The target is an RNA methyltransferase from Nitrososphaerota, or possibly one domain of it.

Target sequence: MRKFNLIVTTLRGQENLAAIELEDLLRSLGDESPQVSLTSVAGLITARTNLDPFEVINKVREIIKEEPWRIGNLMRLIPIEEVVESNLEEISQVVEKLSSKIPEDATFRITIEKRHTSLSSSEIIEMAAKKVNRKVNLKNPDWIILIEVVGAFTGISVIKPDQILSIAKLQKIR

Starting minibinder sequence: MTEEEKRIAEAMEKFKPIFEKQAKELGYTRVEIISFKKNDKWVLAAIFSNDPDGEVVDAGIKEV

Folding the sequences together gives this model.
Amino acid sequence: MRKFNLIVTTLRGQENLAAIELEDLLRSLGDESPQVSLTSVAGLITARTNLDPFEVINKVREIIKEEPWRIGNLMRLIPIEEVVESNLEEISQVVEKLSSKIPEDATFRITIEKRHTSLSSSEIIEMAAKKVNRKVNLKNPDWIILIEVVGAFTGISVIKPDQILSIAKLQKIR
Amino acid sequence: MTEEEKRIAEAMEKFKPIFEKQAKELGYTRVEIISFKKNDKWVLAAIFSNDPDGEVVDAGIKEV
């Protein structure tokens, strides 16, 4: 089943090393049976964890701050709330459902990343934008409606900007 | 050519340079502008990208 709740990016060619590292990382955080999968997309792996993926983000952020050497092969860590088949109707329904997380006075933007799909970005934007009655701010949104198309399956999250963890950027601080 | 279509075309022309400036500020090289009806009002959406295939796309929406 492709019901992942984490998307993780790597350098192309390092997917196997990243998968081993991610599995070890999730176990060290308390997941006794993490399910890490390679994908057909170069530089992209997925995971299903029984941990709260948002708490995983928080814990990994602290690891990078205090022990940056523990993470060498993971570039981004992306929490995913819902996975559907890659079609406009299912994506639109999930966006409508999750957009209730956005307070009425808050701003948002829509961010799409597509891989191995014929879905049109303009069609996805039109369908998703029709479902969300909030103000847009592209530069400094309070929330991101994140649509991650990975072939036949699409992961969707409504998140704060800092909940996408860029491990490479944080390691530059050390 | 209806008055509504003319108004949408004028709005697209007015906002195109604004969207192009926003795209450049955010690091994007491509801008696509679409229009559609939402809640009985016309809106424009600007779609920013660097490559048409497999690229991150950010979108802005403006009421006409």
């Amino acid at each position: 089943m492709r019901k992942f709740n984490l998307i993780v990016t790597t350098l192309r060619g390092q997917e196997n090393l990243a998968a081993i590292e991610l599995e070890d990382l999730l176990r060290s955080l308390g997941d006794e049976s993490p399910q890490v999968s390679l994908t057909s997309v170069a530089g992209l792996i997925t995971a299903r964890t029984n941990l709260d993926p948002f708490e995983v983000i928080n814990k990994v952020r602290e690891i990078i701050k205090e022990e940056p050497w523990r993470i060498g092969n993971l570039m981004r860590l992306i929490p995913i709330e819902e996975v559907v088949e890659s079609n406009l109707e299912e994506i639109s329904q999930v966006v409508e459902k999750l957009s209730s997380k956005i307070p009425e006075d808050a701003t948002f933007r829509i961010t799409i990343e597509k891989r191995h799909t014929s879905l049109s970005s303009s069609e996805i934007i039109e369908m998703a934008a029709k479902k969300v009655n909030r103000k847009v701010n592209l530069k400094n949104p309070d929330w991101i409606i994140l649509i991650e198309v990975v072939g036949a399956f699409t992961g969707i999250s409504v998140i704060k900007p800092d909940q996408i963890l860029s491990i490479a950027k944080l390691q530059k601080i050390r | 050519m209806t008055e509504e279509e003319k108004r949408i075309a004028e709005a697209m022309e007015k906002f195109k340079p604004i969207f192009e400036k926003q795209a450049k500020e955010l690091g994007y090289t491509r801008v696509e502008i679409i229009s559609f009806k939402k809640n009985d009002k016309w809106v424009l959406a600007a779609i920013f990208s660097n490559d048409p295939d497999g690229e991150v796309v950010d979108a802005g929406i403006k009421e006409v």

All structures and binding outcomes described here are computed predictions, with no experimental measurement behind them.

It seems that D58F/A59G, placed in the starting design, is favorable to predicted binding, and this variant becomes the incumbent. Binder Asp58 forms a salt bridge with target Arg109 and a hydrogen bond with Thr111, whereas Phe58 settles among target Phe108, Ile110, Ile125, Ala129 and Val136. It also takes over from binder Ala59 the backbone hydrogen bond to target Ile110. The binder's third strand apparently shifts register to cover a hydrophobic patch, though either change could contribute.

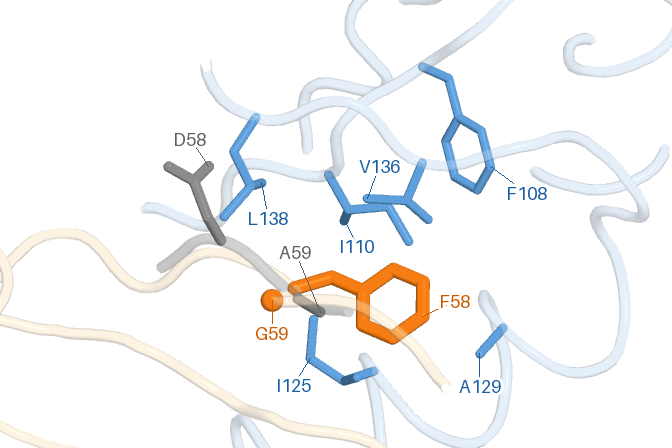
D58F/A59G near target Phe108, Ile110 and Ile125, with the old binder laid onto the new pose, old side chains gray, new ones orange and target residues blue. Only one of the repeated predictions is pictured each time, with dashes for its possible hydrogen bonds; the text counts only contacts that most of the models share.

Given E32L/E55R, the model would expect diminished binding. Binder position 32 only grazes target Ser122 with either side chain. On the third strand, Arg55 turns an unfavorable approach to target Glu113 into a salt bridge, but gives up the bridge to Arg109 and nears Arg76. Reversing a charge on this mixed surface may simply relocate the repulsion.

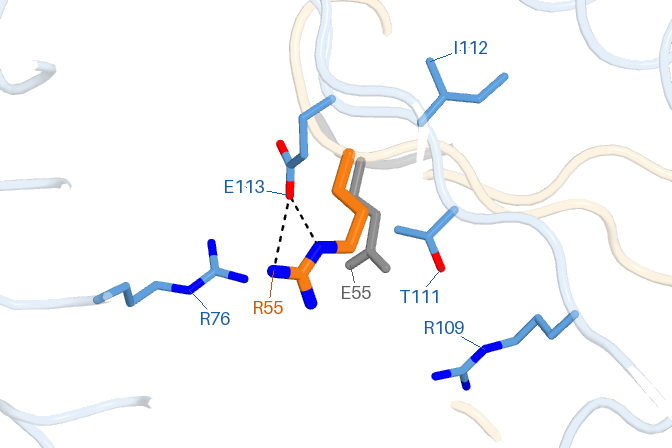
E55R beside target Arg76, Arg109 and Glu113.

F36E/N39A/E55G/F58Y renders the binder far less potent in the prediction. No reliable pose emerges, so the new contacts are unknown. Plausible costs are removing the Phe36 ring from target Glu126, Ala129 and Lys130, and bringing a hydroxyl into the hydrophobic site of binder Phe58.

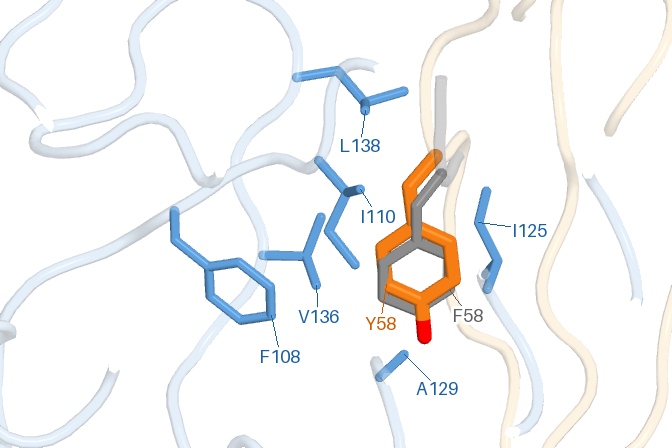
F58Y with target Phe108, Ile110, Ile125 and Val136.

If the binder is given V56G/F58L, it is predicted to bind better, and both changes are carried forward. Leu58 keeps the hydrophobic site, apart from target Ala129, while Gly56 gives up valine's contact with target Ser121 but retains backbone pairing with Ile112. Hydrogen bonds appear from binder Glu32, Asn39 and the Pro52 backbone to target Ser122, Asn133 and Lys114, respectively. The smaller residues may let the strand seat more closely.

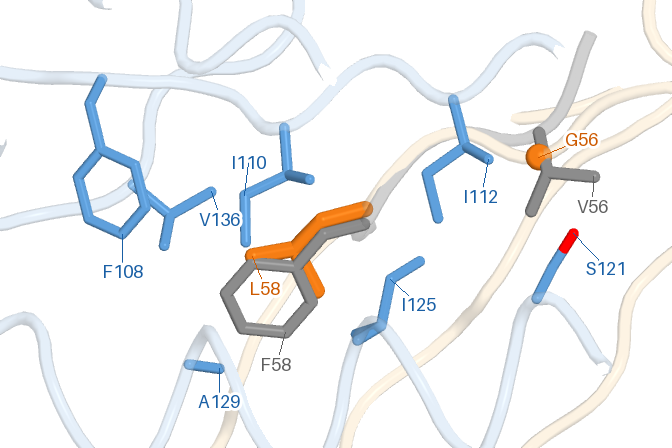
V56G/F58L near target Phe108, Ile110, Ile112 and Ser121.

If K38E/E55M goes ahead, the incumbent is predicted to remain much the better binder. The variant cannot be placed with confidence. In the incumbent, Lys38 on the first strand donates hydrogen bonds to the backbone of target Ala129 and Val132 at the end of a helix, which glutamate cannot do. That loss is a likely cause, though Met55 may share the blame.

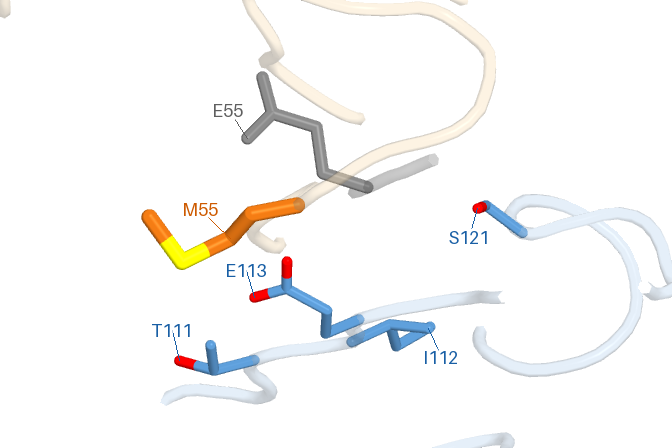
E55M with target Thr111, Glu113 and Ser121.

Modelled engagement of the target wanes with N39G/D53E/G54D/G56E. Glu56 gains a salt bridge to target Lys114 and a hydrogen bond to Ser121. However, the preceding binder loop loses its backbone bonds to Lys114, Asp54 approaches the like-charged target Glu113, and Gly39 loses the bond to target Asn133. The new side-chain contacts seem not to repay these losses.

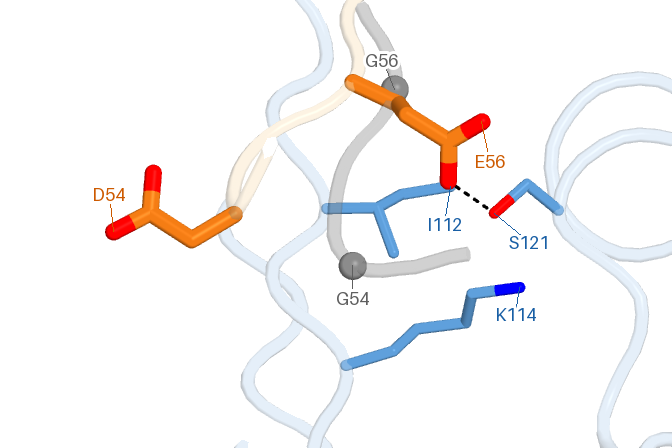
G54D/G56E near target Ile112, Lys114 and Ser121.

Placed in the incumbent, I47V/E55F appears strongly unfavorable to predicted binding. Val47, on the second strand, still meets target Ser122 and Ile125, though with less bulk. Phe55 lies against target Thr111 and Glu113 but lacks the backbone hydrogen bond that Glu55 makes to target Ser121. Looser packing and the missing bond could both matter.

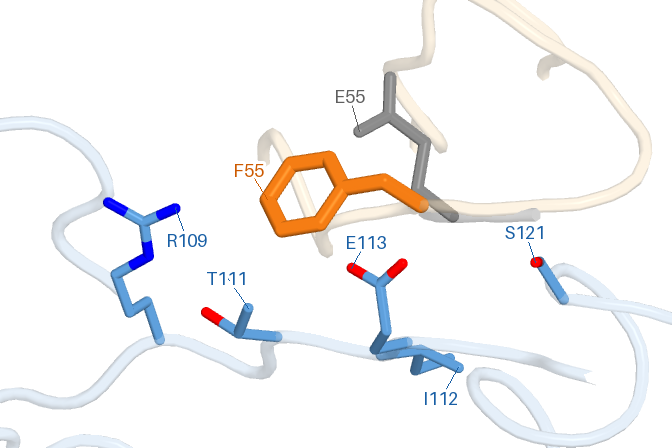
E55F beside target Thr111, Glu113 and Ser121.

With L26Q/F48Y/D53E/G60A, the model expects improved binding, and the variant becomes the incumbent. The changed residues keep their target partners: helical Gln26 rests on Leu138 and Lys139, Tyr48 rests on Leu138, and Glu53 and Ala60 remain marginal. New contacts join binder Gln22 to target Leu138 and binder Ile47 to target Ser121. This suggests a subtle reseating that cannot be credited to any one change.

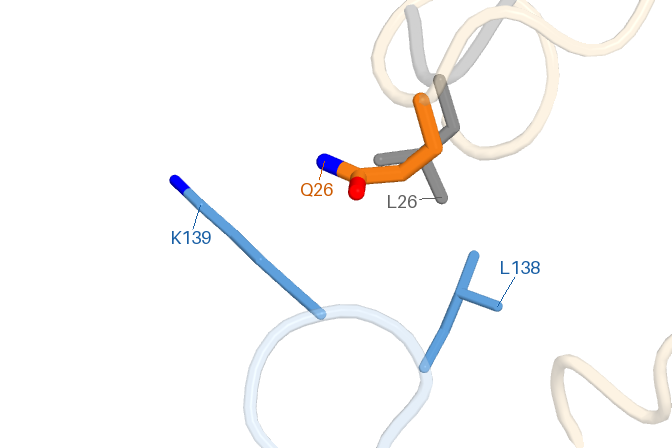
L26Q beside target Leu138 and Lys139.

K38I/P52E is predicted to make the binder much less potent. Ile38 touches target Asn133 but cannot reproduce lysine's hydrogen bonds to the Ala129 and Val132 backbone. Glu52 makes no lasting contact, whereas the Pro52 backbone bonds to target Lys114. Two separate polar anchors thus disappear together, which may explain the size of the decline.

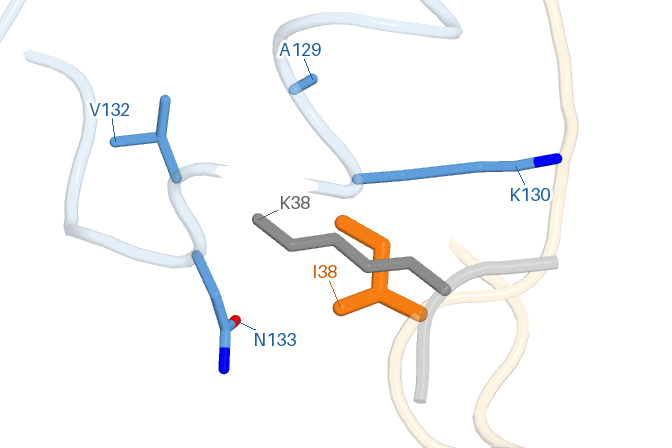
K38I near target Ala129, Val132 and Asn133.

A binder given Q26E/G56S is expected to bind worse. Glu26 keeps its contacts with target Leu138 and Lys139, and Ser56 adds a hydrogen bond to target Ser121. Yet binder Glu32, Ile47 and Pro52 lose their respective contacts with target Ser122, Ser121 and Lys114. Even a small side chain at position 56 may disturb the close fit that glycine allows.

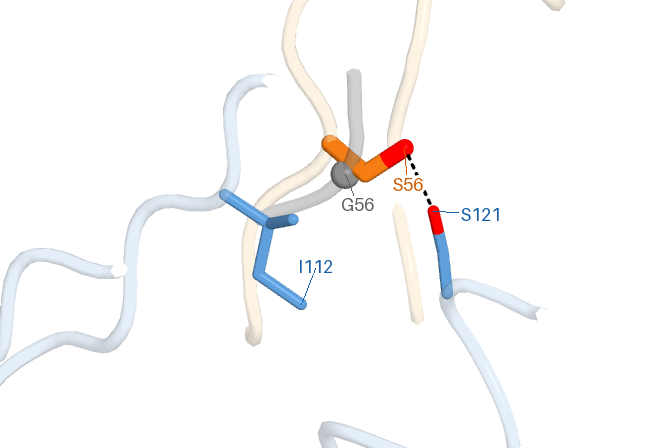
G56S beside target Ile112 and Ser121.

Against Y28W/I34Y/P52T/V57Y, the incumbent remains by far the better predicted binder. The variant has no dependable pose to explain this. Replacing binder Tyr28 removes a hydroxyl that may supply its hydrogen bond to target Arg109, and the new rings at positions 34 and 57 could crowd the target's helix and strand.

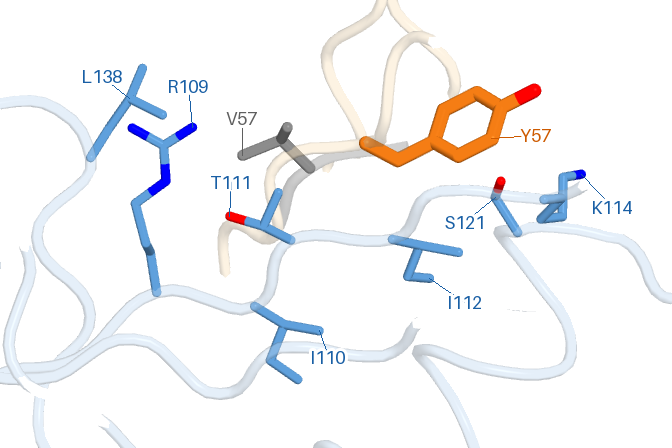
V57Y, with the variant laid onto the earlier design's pose, near target Arg109, Ile110 and Thr111.

Computed engagement falls sharply in the L58Y/A60I variant. Leu58 occupies the hydrophobic patch and pairs with the backbone of target Ile110, whereas Tyr58 does neither and merely skims the target strand. Ile60 stays peripheral, like the alanine it replaces. Both variants carrying Tyr58 fare badly, suggesting that the site tolerates a ring but not its added hydroxyl.

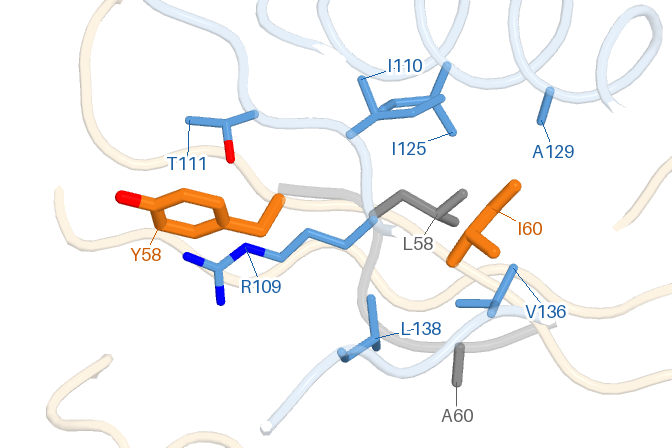
L58Y/A60I near target Ile110, Ile125 and Val136.

It seems that I34K/K38W is highly unfavorable to modelled binding. Lys34 keeps isoleucine's contact with target Ser122 but loses Glu126, despite their opposite charges. Trp38 bonds to the backbone of target Ala129 and Lys130, leaving Val132 without its lysine partner. A neutral indole is probably a poor substitute for an ammonium group at this helix end, although both changes may contribute.

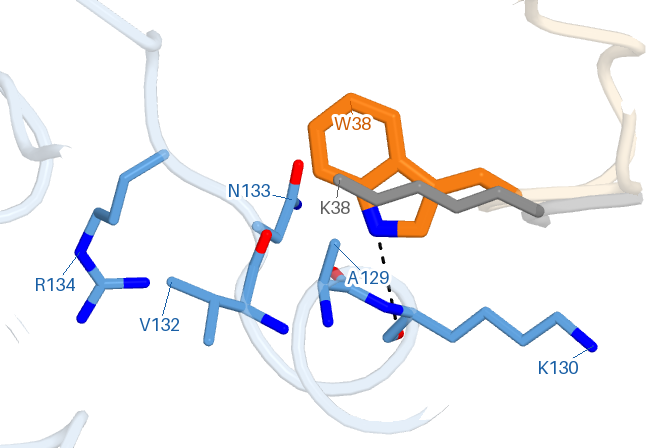
K38W near target Ala129, Lys130, Val132 and Asn133.

Given E32Y/I61V, the expectation is weaker binding. Tyr32 loses glutamate's hydrogen bond to target Ser122 and finds no replacement, while the shorter Val61 still reaches target Val136. Binder Ile47 and Glu55 also release target Ser121, pointing to a looser hold on that end of the helix.

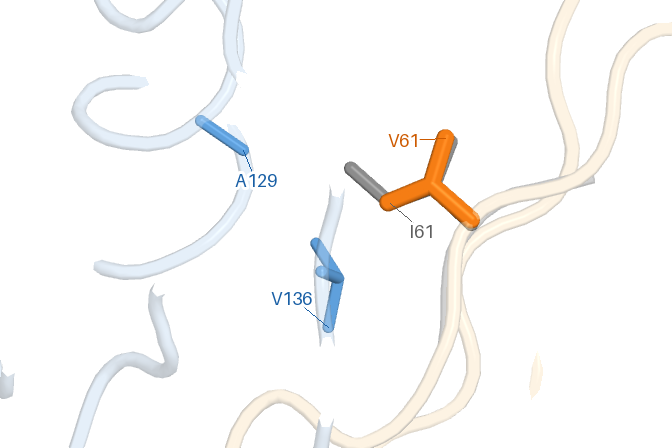
I61V beside target Ala129 and Val136.

Q26E/D40G/Y48F/G56S lowers the binder's predicted potency. Glu26 and Phe48 preserve contact with target Leu138, and position 40 stays off the interface. Ser56 again bonds to target Ser121, and again binder Ile47 and Pro52 lose target Ser121 and Lys114. The repetition fits a preference for Gly56, but Q26E accompanies serine both times.

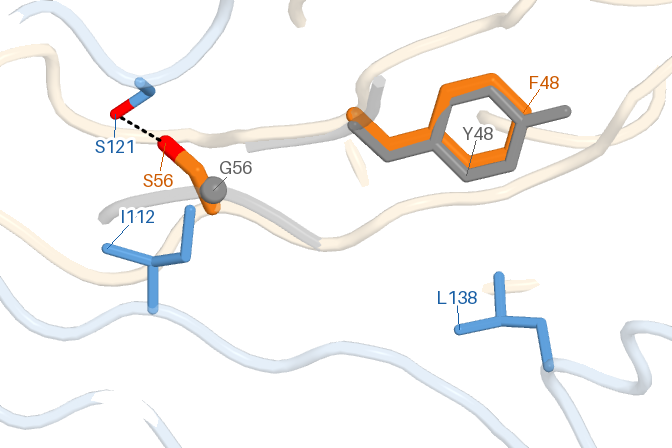
Y48F/G56S with target Ile112, Ser121 and Leu138.

If the binder receives G54E/A60M, it is predicted to bind about as well as before, so the incumbent stays. Glu54 preserves the loop's backbone bond to target Lys114, and Met60 loses only alanine's faint contact with target Val136. Neither new side chain appears to do much at the interface.

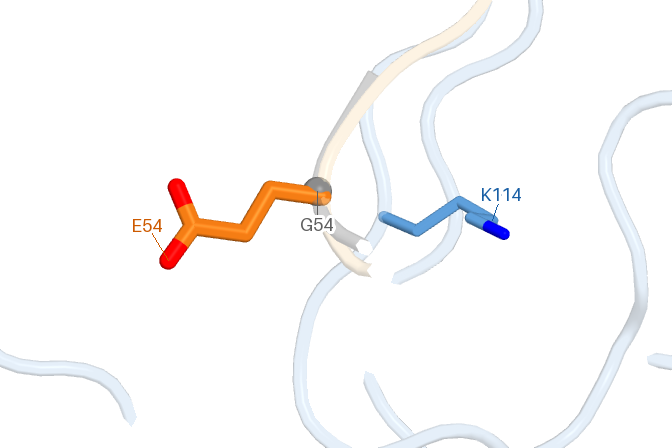
G54E beside target Lys114.

If K37E/V57W is introduced, the incumbent is expected to outperform it by a wide margin. Position 37 only brushes target Lys130 with either charge. Trp57 presses on target Arg109 and Thr111, which valine scarcely reaches, while binder Leu58 loses target Phe108. The added bulk may lever the neighboring leucine partly out of its site.

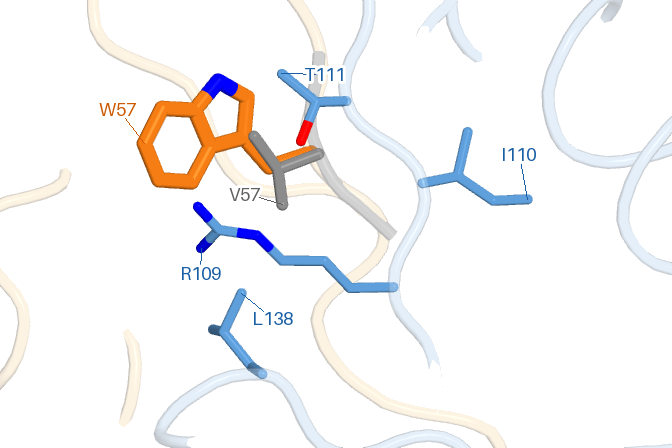
V57W near target Arg109, Ile110 and Thr111.

Predicted engagement weakens with Q26L/S35K. Leu26 meets target Leu138 and Lys139 just as glutamine does, and position 35 has no stable contact either way. Binder Gln22 loses target Leu138, a contact that arose alongside Gln26. This hints at an indirect role for glutamine, but the contacts explain little.

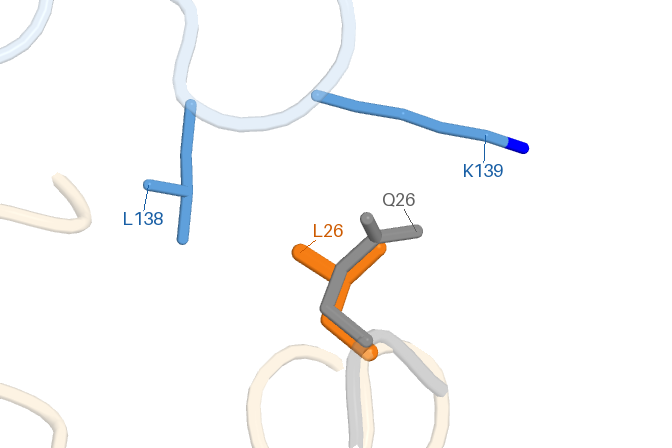
Q26L beside target Leu138 and Lys139.

The best design overall carries L26Q/F48Y/D53E/V56G/D58L/A59G/G60A. It is predicted to bind far better than the starting design, with a confidently modelled interface.

Final sequence: MTEEEKRIAEAMEKFKPIFEKQAKEQGYTRVEIISFKKNDKWVLAAIYSNDPEGEGVLGAIKEV

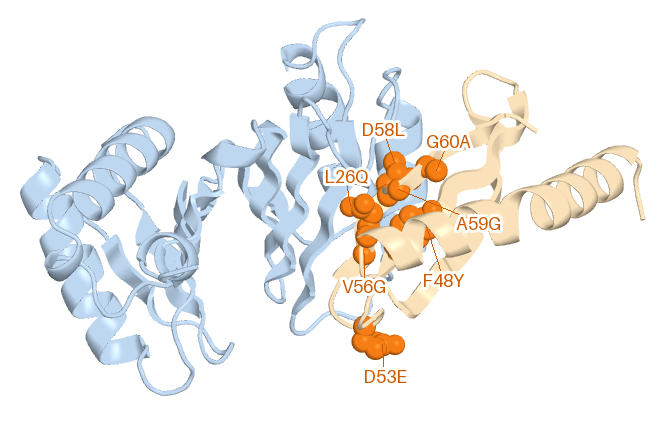
The whole final complex, with the target pale blue, the binder pale orange and side chains that differ from the start as orange spheres.

The predictions favor a binder that pairs its backbone with the target's strand, joining binder positions 54, 56 and 58 to target Lys114, Ile112 and Ile110. Position 58 suits leucine or phenylalanine, reaching into the patch of target Phe108, Ile110, Ile125 and Val136, with glycine at 56 and a modest valine at 57. Binder Ile34, Phe36 and Ile47 provide nonpolar cover for the target helix, Glu32 bonds to its Ser122, and Lys38 donates hydrogen bonds to the backbone at its far end. Binder Gln22, Gln26 and Tyr48 rest against target Leu138.

Because every variant combines changes, these individual preferences remain inferences. The predictions disfavor tyrosine at 58, large aromatics at 57, and replacement of Lys38 or Glu55, even though the latter lies near a like charge. Above all, they favor preserving the backbone hydrogen bonds and hydrophobic anchor over adding side-chain contacts that displace them.